Researcher: The target is Enoyl-CoA-hydratase from Mycobacterium, possibly one domain of it.
Target sequence: MIEPPAERADYFTLPAGDLASRTRALSDFIRSLGSGLAVIDLREAGAEHLSPGDGIGDVNGWERALHLIERSSAATVALFGRQVGGSALEVGLACDFRIADPGAQVIWRNDGAVWPSTALFRLVQLIGPAQTIRLTLLGEPVHASAALVSGLVDVITDNPEAEVESLRTAVARLDDLRVVRQLIAEAVHTSYDEAVGAHLAACERYLRRRGVD
Starting minibinder: SSNYLEDAIASRIQLPYVFAVLGDIMKLVHKGLVKNSDDLKAKAQKIKEKYLALAAKAGVLTERQMKELEERLKGAIRGYLKIFKPYEEIDAEN

Folding the sequences together gives this model.
Amino acid sequence: MIEPPAERADYFTLPAGDLASRTRALSDFIRSLGSGLAVIDLREAGAEHLSPGDGIGDVNGWERALHLIERSSAATVALFGRQVGGSALEVGLACDFRIADPGAQVIWRNDGAVWPSTALFRLVQLIGPAQTIRLTLLGEPVHASAALVSGLVDVITDNPEAEVESLRTAVARLDDLRVVRQLIAEAVHTSYDEAVGAHLAACERYLRRRGVD
Amino acid sequence: SSNYLEDAIASRIQLPYVFAVLGDIMKLVHKGLVKNSDDLKAKAQKIKEKYLALAAKAGVLTERQMKELEERLKGAIRGYLKIFKPYEEIDAEN
């Protein structure tokens, strides 16, 4: 038997539970990571946005945990099963890559109103406002094939383990993912002057690491 | 028309000062003359004032365009600091 997921430092299964318990589990995992590739398994994570008793403090803590994913030194890949929604989807949207089962659906459940989380912000960046509105306001599921075309998922496969190992090899030689990820994410709302300052700082660090003095 | 062309010409005159400020900052960093993010911010402010003075002495930008130049230089410095700080944190972690 290959190494169980619970013993693998770079493999995380999002547990069932309220936002506070999910926040603790996710934050502990991300903080324990080194470089390389981290796998975040959402295949059985449910689709609820909130649990009974969740309050604004729990939502605030949850958003900080999602932000930790985006600041991770490791590259991150989320695994989508047959359905992904709610706070599990929010984790997936914060990852660098998303691998979907061929039968996967991304769903958004409304209960009287649209839950107005930062998932909306991340969805717009990945698939644009029009498809975000259809998923969230209209509750139209996004099936795996449409998700691939829109860029919501990067790979559709019934063998995610092979794709994970391919990604692990690809990212193993990359440095400074935290900074590069930040540069990419900020591009859509950064002035040229601010961008050139940021990019030149990163380029200078790159050249110095190579011993260009 | 003069308004659009005037702004394009001013932008072209301003851009070298943006690169000059960033170049001087990178020289300080490369030489190890910067202690931390706060020190870099203070030194970058002095570099900004140096190039604003040079641009003023050159006398080719209007007062409005000089104010715009200062905002461009502040933006470039802000961008540089945004990335310098994460690298400072990475370095502290090992």
The structures and binding outcomes discussed here are all computed from predicted interfaces; none has been measured. The first mutant carries one mutation, G75->S, in the binder's third helix. How does it compare with the starting design?

Modeller: It is predicted to bind better, so G75->S is carried forward and this mutant becomes the baseline. Binder position 75 lies at the edge of the contact, lightly touching the target's D193 and E194, and that is equally true of G75 and S75. The listed changes are elsewhere: binder H30 gains packing on target R208 and an H-bond to the backbone of V212, binder I90 gains packing on target R178, and binder F19 loses its packing on target V196. A small polar side chain probably suits this acidic edge, but the contacts at position 75 itself do not explain the gain.

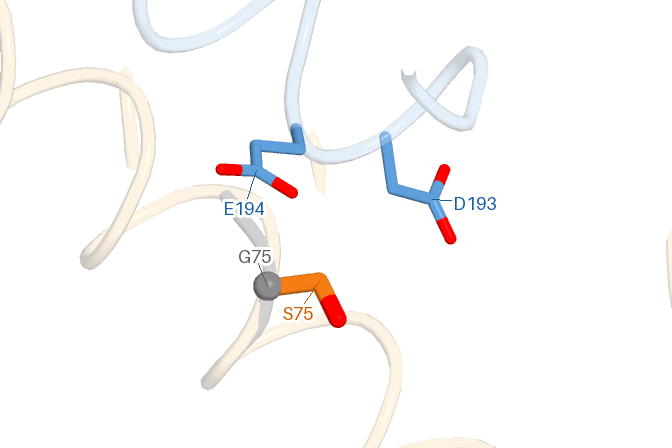
Close-up of the binder mutation G75->S, with the old side chain in gray, the new one in orange and the target's D193 and E194 in blue. Only one of the repeated predictions is pictured each time, with dashes for its possible hydrogen bonds; the text follows the consensus of the predictions, so the two can differ.

Researcher: Next is L15->Q, in the binder's first helix. What does swapping a greasy side chain for a polar one do there?

Modeller: Predicted binding is about unchanged, and the baseline stays as it is. L15 only grazes the target's Y192, and Q15 has no lasting contact with the target at all. Around it, binder F19 regains its packing on target V196 while binder I90 loses its packing on R178. L15 probably contributes little because it touches so little, so its greasy character is not needed for binding.

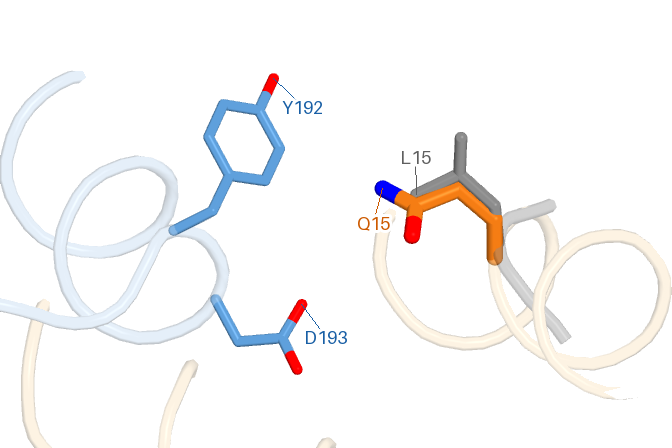
Close-up of the binder mutation L15->Q near the target's Y192 and D193.

Researcher: The next mutant combines R78->Q, G79->A and E93->Y, all in the binder's third helix. How does it fare?

Modeller: It is predicted to bind far more weakly than the baseline, which is kept. In the baseline, binder R78 forms a salt bridge with target E194, G79 sits close to target E194, G197 and A198, and E93 lies near target R178. For the mutant, the model finds no binding arrangement it can trust, so there are no new contacts to read. Glutamine is uncharged and cannot replace the R78 salt bridge, which is a likely part of the loss. The three mutations came together, though, so the damage cannot be divided among them.

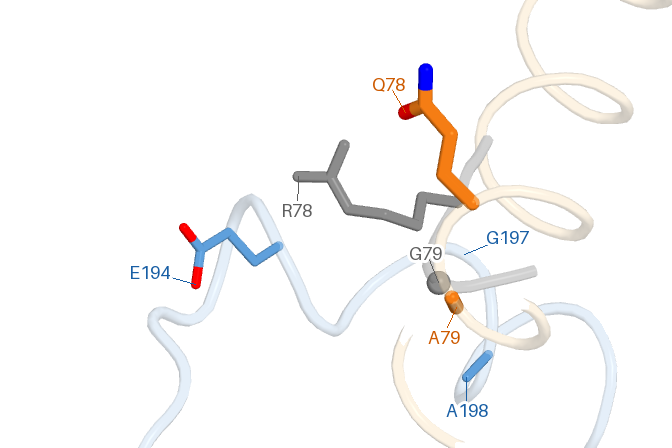
Close-up of the binder mutations R78->Q and G79->A near the target's E194, G197 and A198.

Researcher: Now Y80->L, K82->Y and F84->M, again together in helix 3. What happens to the interface?

Modeller: This combination is predicted to be severely damaging, and the baseline stands. Binder Y80 packs on target G197, L200 and A201, and binder K82 makes salt bridges with target E186 and E194. F84 makes only slight contact with target A201. Once more the model gives no reliable pose for the mutant. Replacing K82 with tyrosine removes a positive charge that faces two acidic residues, which may account for some of the loss, but the trio does not show which mutation matters most.

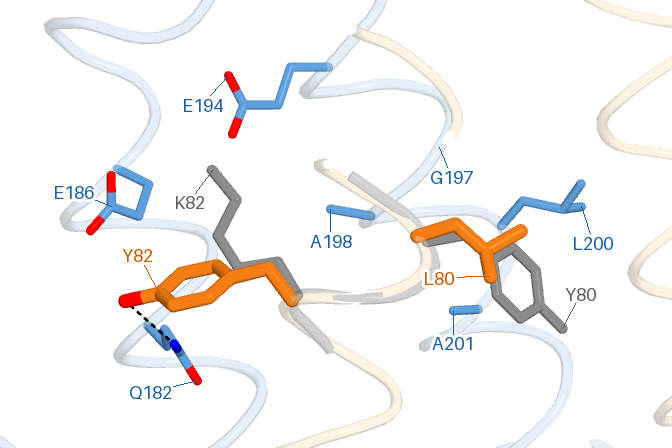
Close-up of the binder mutations Y80->L and K82->Y near the target's Q182, E186, E194, G197, A198, L200 and A201.

Researcher: The next mutant has V29->F in helix 1, with Y87->L and D91->A in helix 3. Does the larger side chain at 29 offset the smaller ones?

Modeller: Not in the predictions: this mutant is expected to bind worse than the baseline, which remains in place. F29 keeps V29's packing on target E204 and adds R208. L87, however, gives up Y87's contacts with target D176, V179, A202 and R205 and packs on R208 instead, while A91 loses D91's salt bridge with target R205. Binder H30 also loses its contacts with target E204, R208 and the backbone of V212. Binder F19 gains packing on V196, and binder Y80 gains an H-bond to E204. Losing the negative charge of D91 beside a target arginine is a plausible cost, though the mutations cannot be separated.

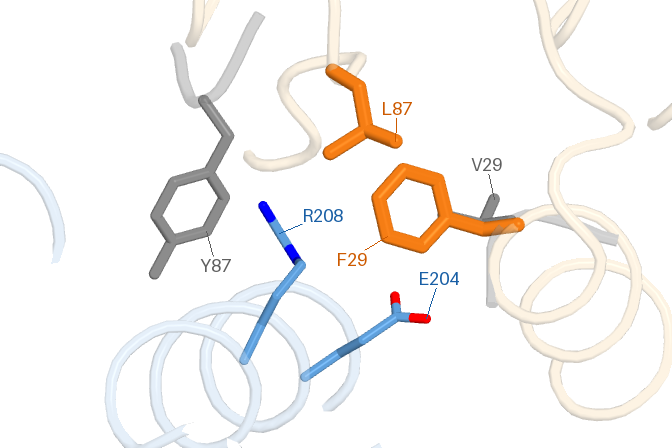
Close-up of the binder mutations Y87->L and V29->F, with the old binder laid onto the new pose and the target's E204 and R208 drawn.

Researcher: What about K82->R, F84->Y and I90->E? The first keeps its charge, the second adds a hydroxyl, and the third turns a greasy residue acidic.

Modeller: Predicted binding is weaker, and the baseline is unchanged. R82 keeps both salt bridges, with target E186 and E194, and Y84 touches target A201 as lightly as F84 did. E90 exchanges I90's packing on target R178 for a salt bridge with R209. Elsewhere, binder M26 and H30 lose their contacts with target E204, while binder F19 gains packing on V196 and S75 on E194. Binder K85 now sits close to target R178, where two positive charges should repel. The loss of greasy bulk at 90 may matter more than the new salt bridge, but this mutant alone cannot show it.

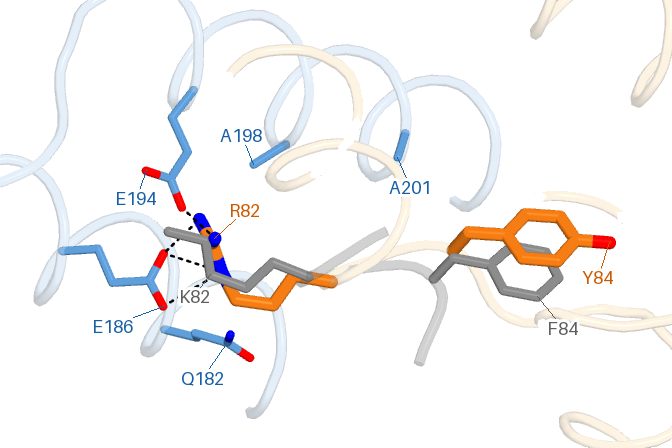
Close-up of the binder mutations K82->R and F84->Y near the target's Q182, E186, E194, A198 and A201.

Researcher: Back to helix 1 for a single mutation, L22->V, which trims a greasy side chain slightly. Does the binder notice?

Modeller: Hardly: the mutation is predicted to be tolerated, with binding about level with the baseline, which stays. L22 packs on target V196, G197 and L200; V22 keeps G197 and L200 but loses V196. Binder F19 then packs on both V196 and L200. The likely reason is that valine is still greasy and its neighbor covers the surface it gives up.

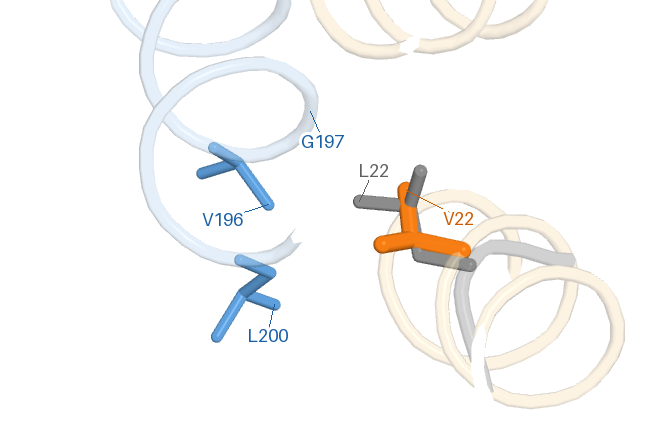
Close-up of the binder mutation L22->V near the target's V196, G197 and L200.

Researcher: The next mutant joins H30->Y in helix 1 with Y87->K and E89->W in helix 3. What do the predictions say?

Modeller: They expect it to bind more weakly than the baseline, which is retained. H30 contacts target E204, R208 and D213 and H-bonds to the backbone of V212; Y30 keeps only the packing on D213. K87 has no lasting contact in place of Y87's packing on target D176, V179, A202 and R205. W89 packs on target R208 but loses E89's salt bridges with R71 and R178. Binder D91 loses its salt bridge with R205 as well, and I90 its packing on R178. New H-bonds, from binder Y80 to target E204 and from the backbone of binder V29 to R208, do not make up the difference. This side of the target is rich in arginine, so adding a lysine and removing a glutamate probably both work against binding, in shares that cannot be told apart.

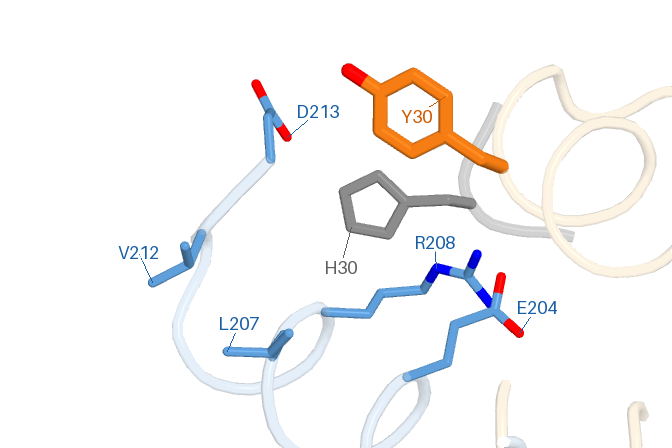
Close-up of the binder mutation H30->Y near the target's E204, L207, R208, V212 and D213.

Researcher: A42->E is next, in the binder's second helix. Does a new negative charge there change anything?

Modeller: Predicted binding stays about the same, and so does the baseline. Neither A42 nor E42 has a lasting contact with the target. The simplest inference is that the charge is too far from the target to matter much.

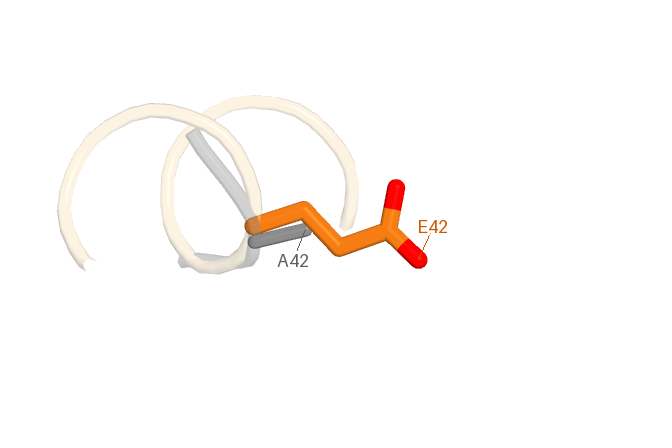
Close-up of the binder mutation A42->E, with no target residue near enough to be drawn.

Researcher: I90 returns, this time alone, as I90->A. How does the binder respond to the smaller side chain?

Modeller: The mutation is predicted to be damaging, and the baseline holds. I90 packs on target R178, while A90 has no lasting contact. Its binder neighbor Y87 also loses its packing on target D176, V179 and A202. The R178 contact is not the whole story, since L15->Q lost it too at little predicted cost. More likely, isoleucine's greasy bulk also helps keep Y87 in place.

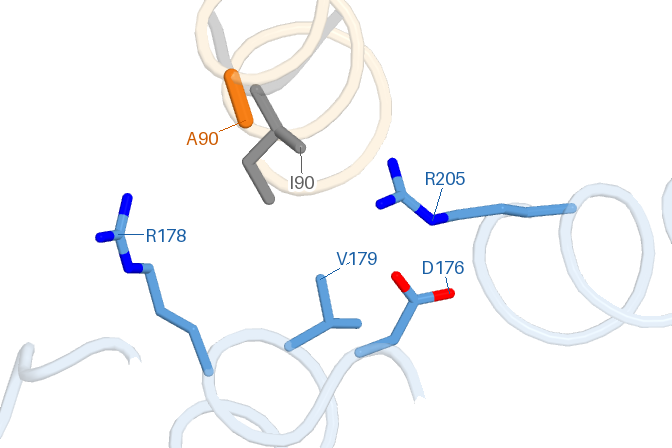
Close-up of the binder mutation I90->A near the target's D176, R178, V179 and R205.

Researcher: Now A76->F, which puts a large aromatic ring in helix 3 where A76 lies close to the target's D193, E194 and G197. Does the ring find a place?

Modeller: It finds contacts, yet the mutant is predicted to bind far worse than the baseline, which is kept. F76 packs on target D193, V196 and G197. Binder K85 and I90 gain packing on target R205, and Y87 on R208. Against that, binder L22 loses V196, and H30 loses its packing on E204 and R208. The ring is probably too large for a closely packed spot, though the listed contacts do not account for so large a drop.

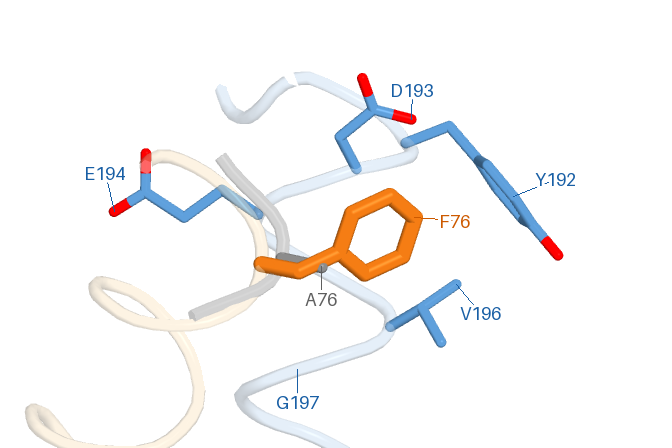
Close-up of the binder mutation A76->F near the target's Y192, D193, E194, V196 and G197.

Researcher: The next mutant takes S75 to arginine, S75->R, along with V18->I in helix 1 and E49->D in helix 2. What does a full positive charge do at 75?

Modeller: It makes the contacts one would hope for, but the mutant as a whole is predicted to bind worse, so S75 stays in the baseline. R75 H-bonds to target S191, forms a salt bridge with D193 and packs on E194. I18 grazes target D193 and V196 just as V18 did, and position 49 has no lasting contact either way. Binder H30 loses its H-bond to the backbone of V212, and I90 its packing on R178. The large arginine may disturb its surroundings more than its new contacts repay, but it was not tested alone.

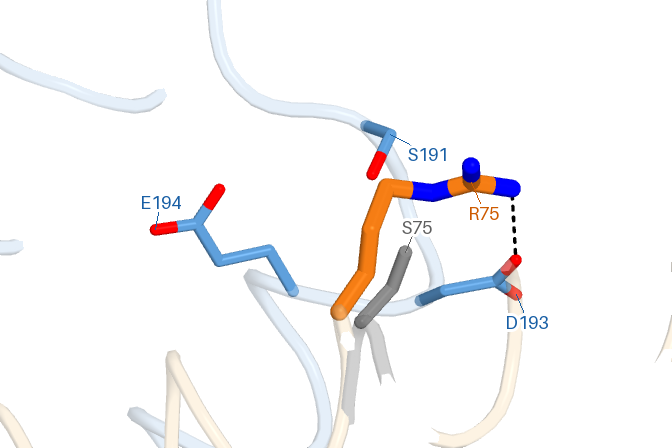
Close-up of the binder mutation S75->R near the target's S191, D193 and E194.

Researcher: E63->P comes next, near the start of helix 3. Is a proline acceptable there?

Modeller: It is predicted to be tolerated, with no real change from the baseline, which stays. Position 63 has no lasting target contact before or after. Binder I90 loses its packing on target R178, again with little predicted effect. Distance from the target probably explains the small response.

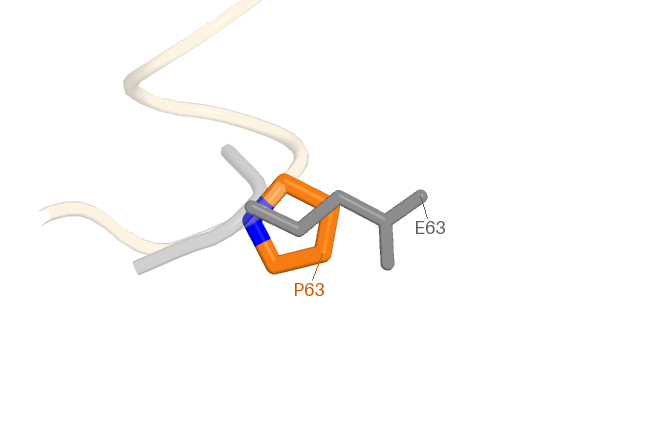
Close-up of the binder mutation E63->P, with no target residue near enough to be drawn.

Researcher: L15->Q comes back, now joined by K48->A in helix 2 and P86->R in helix 3. How does this mutant compare?

Modeller: It is predicted to bind more tightly than the baseline and replaces it, so all three mutations are carried forward. Q15 only grazes target Y192, and position 48 has no lasting contact before or after. P86 lies near target R178, V179 and Q182; R86 packs on R71 and H-bonds to Q182, despite sitting close to the like charges of R71 and R178. Binder S75 now H-bonds to target S191 and to the backbone of E194, and F19 packs on V196. The long polar side chain at 86 may help by reaching Q182. Since L15->Q alone changed little, the gain probably needs one or both of the other mutations, but which one is unresolved.

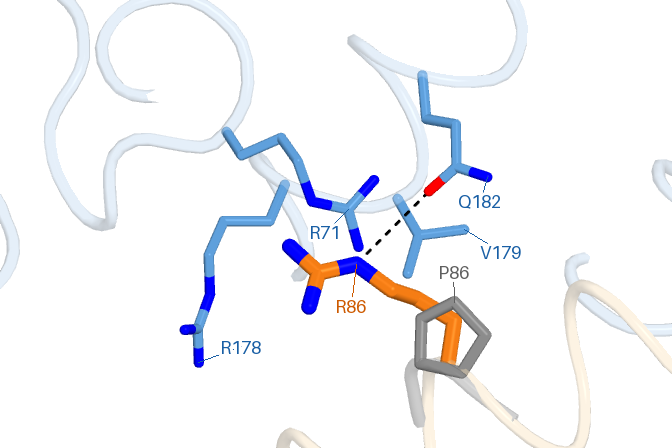
Close-up of the binder mutation P86->R near the target's R71, R178, V179 and Q182.

Researcher: On that new baseline, R12->Q removes a positive charge from helix 1. What follows?

Modeller: Little does: predicted binding is about equal, and the baseline keeps R12. Neither side chain has a lasting contact with the target, which probably explains the small effect.

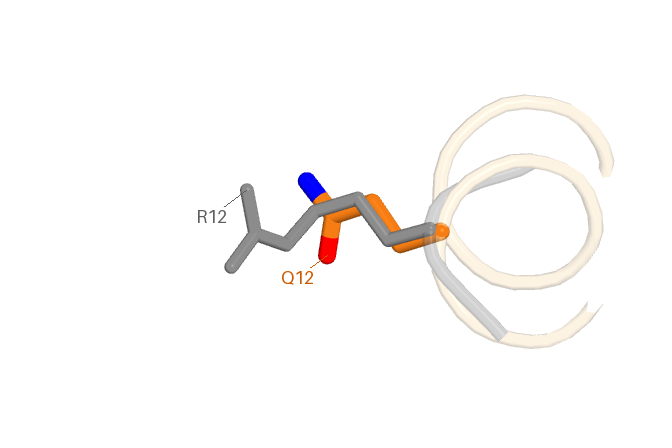
Close-up of the binder mutation R12->Q, with no target residue near enough to be drawn.

Researcher: Which design is the overall best, then?

Modeller: It is the baseline just used, with G75->S, L15->Q, K48->A and P86->R. It is predicted to bind far better than the starting design.
Final design: SSNYLEDAIASRIQQPYVFAVLGDIMKLVHKGLVKNSDDLKAKAQKIAEKYLALAAKAGVLTERQMKELEERLKSAIRGYLKIFKRYEEIDAEN

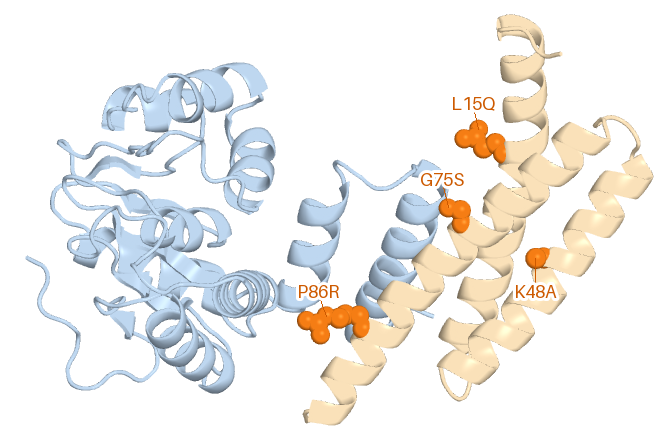
The whole final complex, with the target in pale blue, the binder in pale orange and the side chains that differ from the start shown as orange spheres.

Researcher: What does this target want from a binder?

Modeller: The predictions favor three kinds of surface. Helix 1 should offer greasy side chains at F19, L22 and M26 to cover target V196, G197 and L200; at 22, valine serves about as well as leucine. I83, never varied, does similar work against target V179, L183 and the nearby alanines.

Next, positive charges should face the acidic target residues: binder R72 toward D193, R78 toward E194, and K82 toward E186 and E194. Mutants that lost the charge at 78 or 82 fared far worse, though always with other mutations. At 75, a small polar serine is favored over glycine, while arginine appeared only in a weaker combination.

Finally, the arginine-rich side, with target R71, R178 and R205, suits acids such as E89, D91 and E93. R86 is an exception that appears in the best design, perhaps because it also reaches Q182. Y87 fills the space between target D176, V179, A202 and R205, and both mutants that replaced it were weaker, though never by that change alone. I90 should stay large and greasy: alanine alone is predicted to hurt.

The clearest thing to avoid is a bulky ring at 76. Positions 12, 42 and 63 tolerate the single changes tried, so they offer freedom but little predicted gain. The broader lesson is that a new contact is not automatically an improvement: F76 and R75 both gained contacts in mutants predicted to bind worse.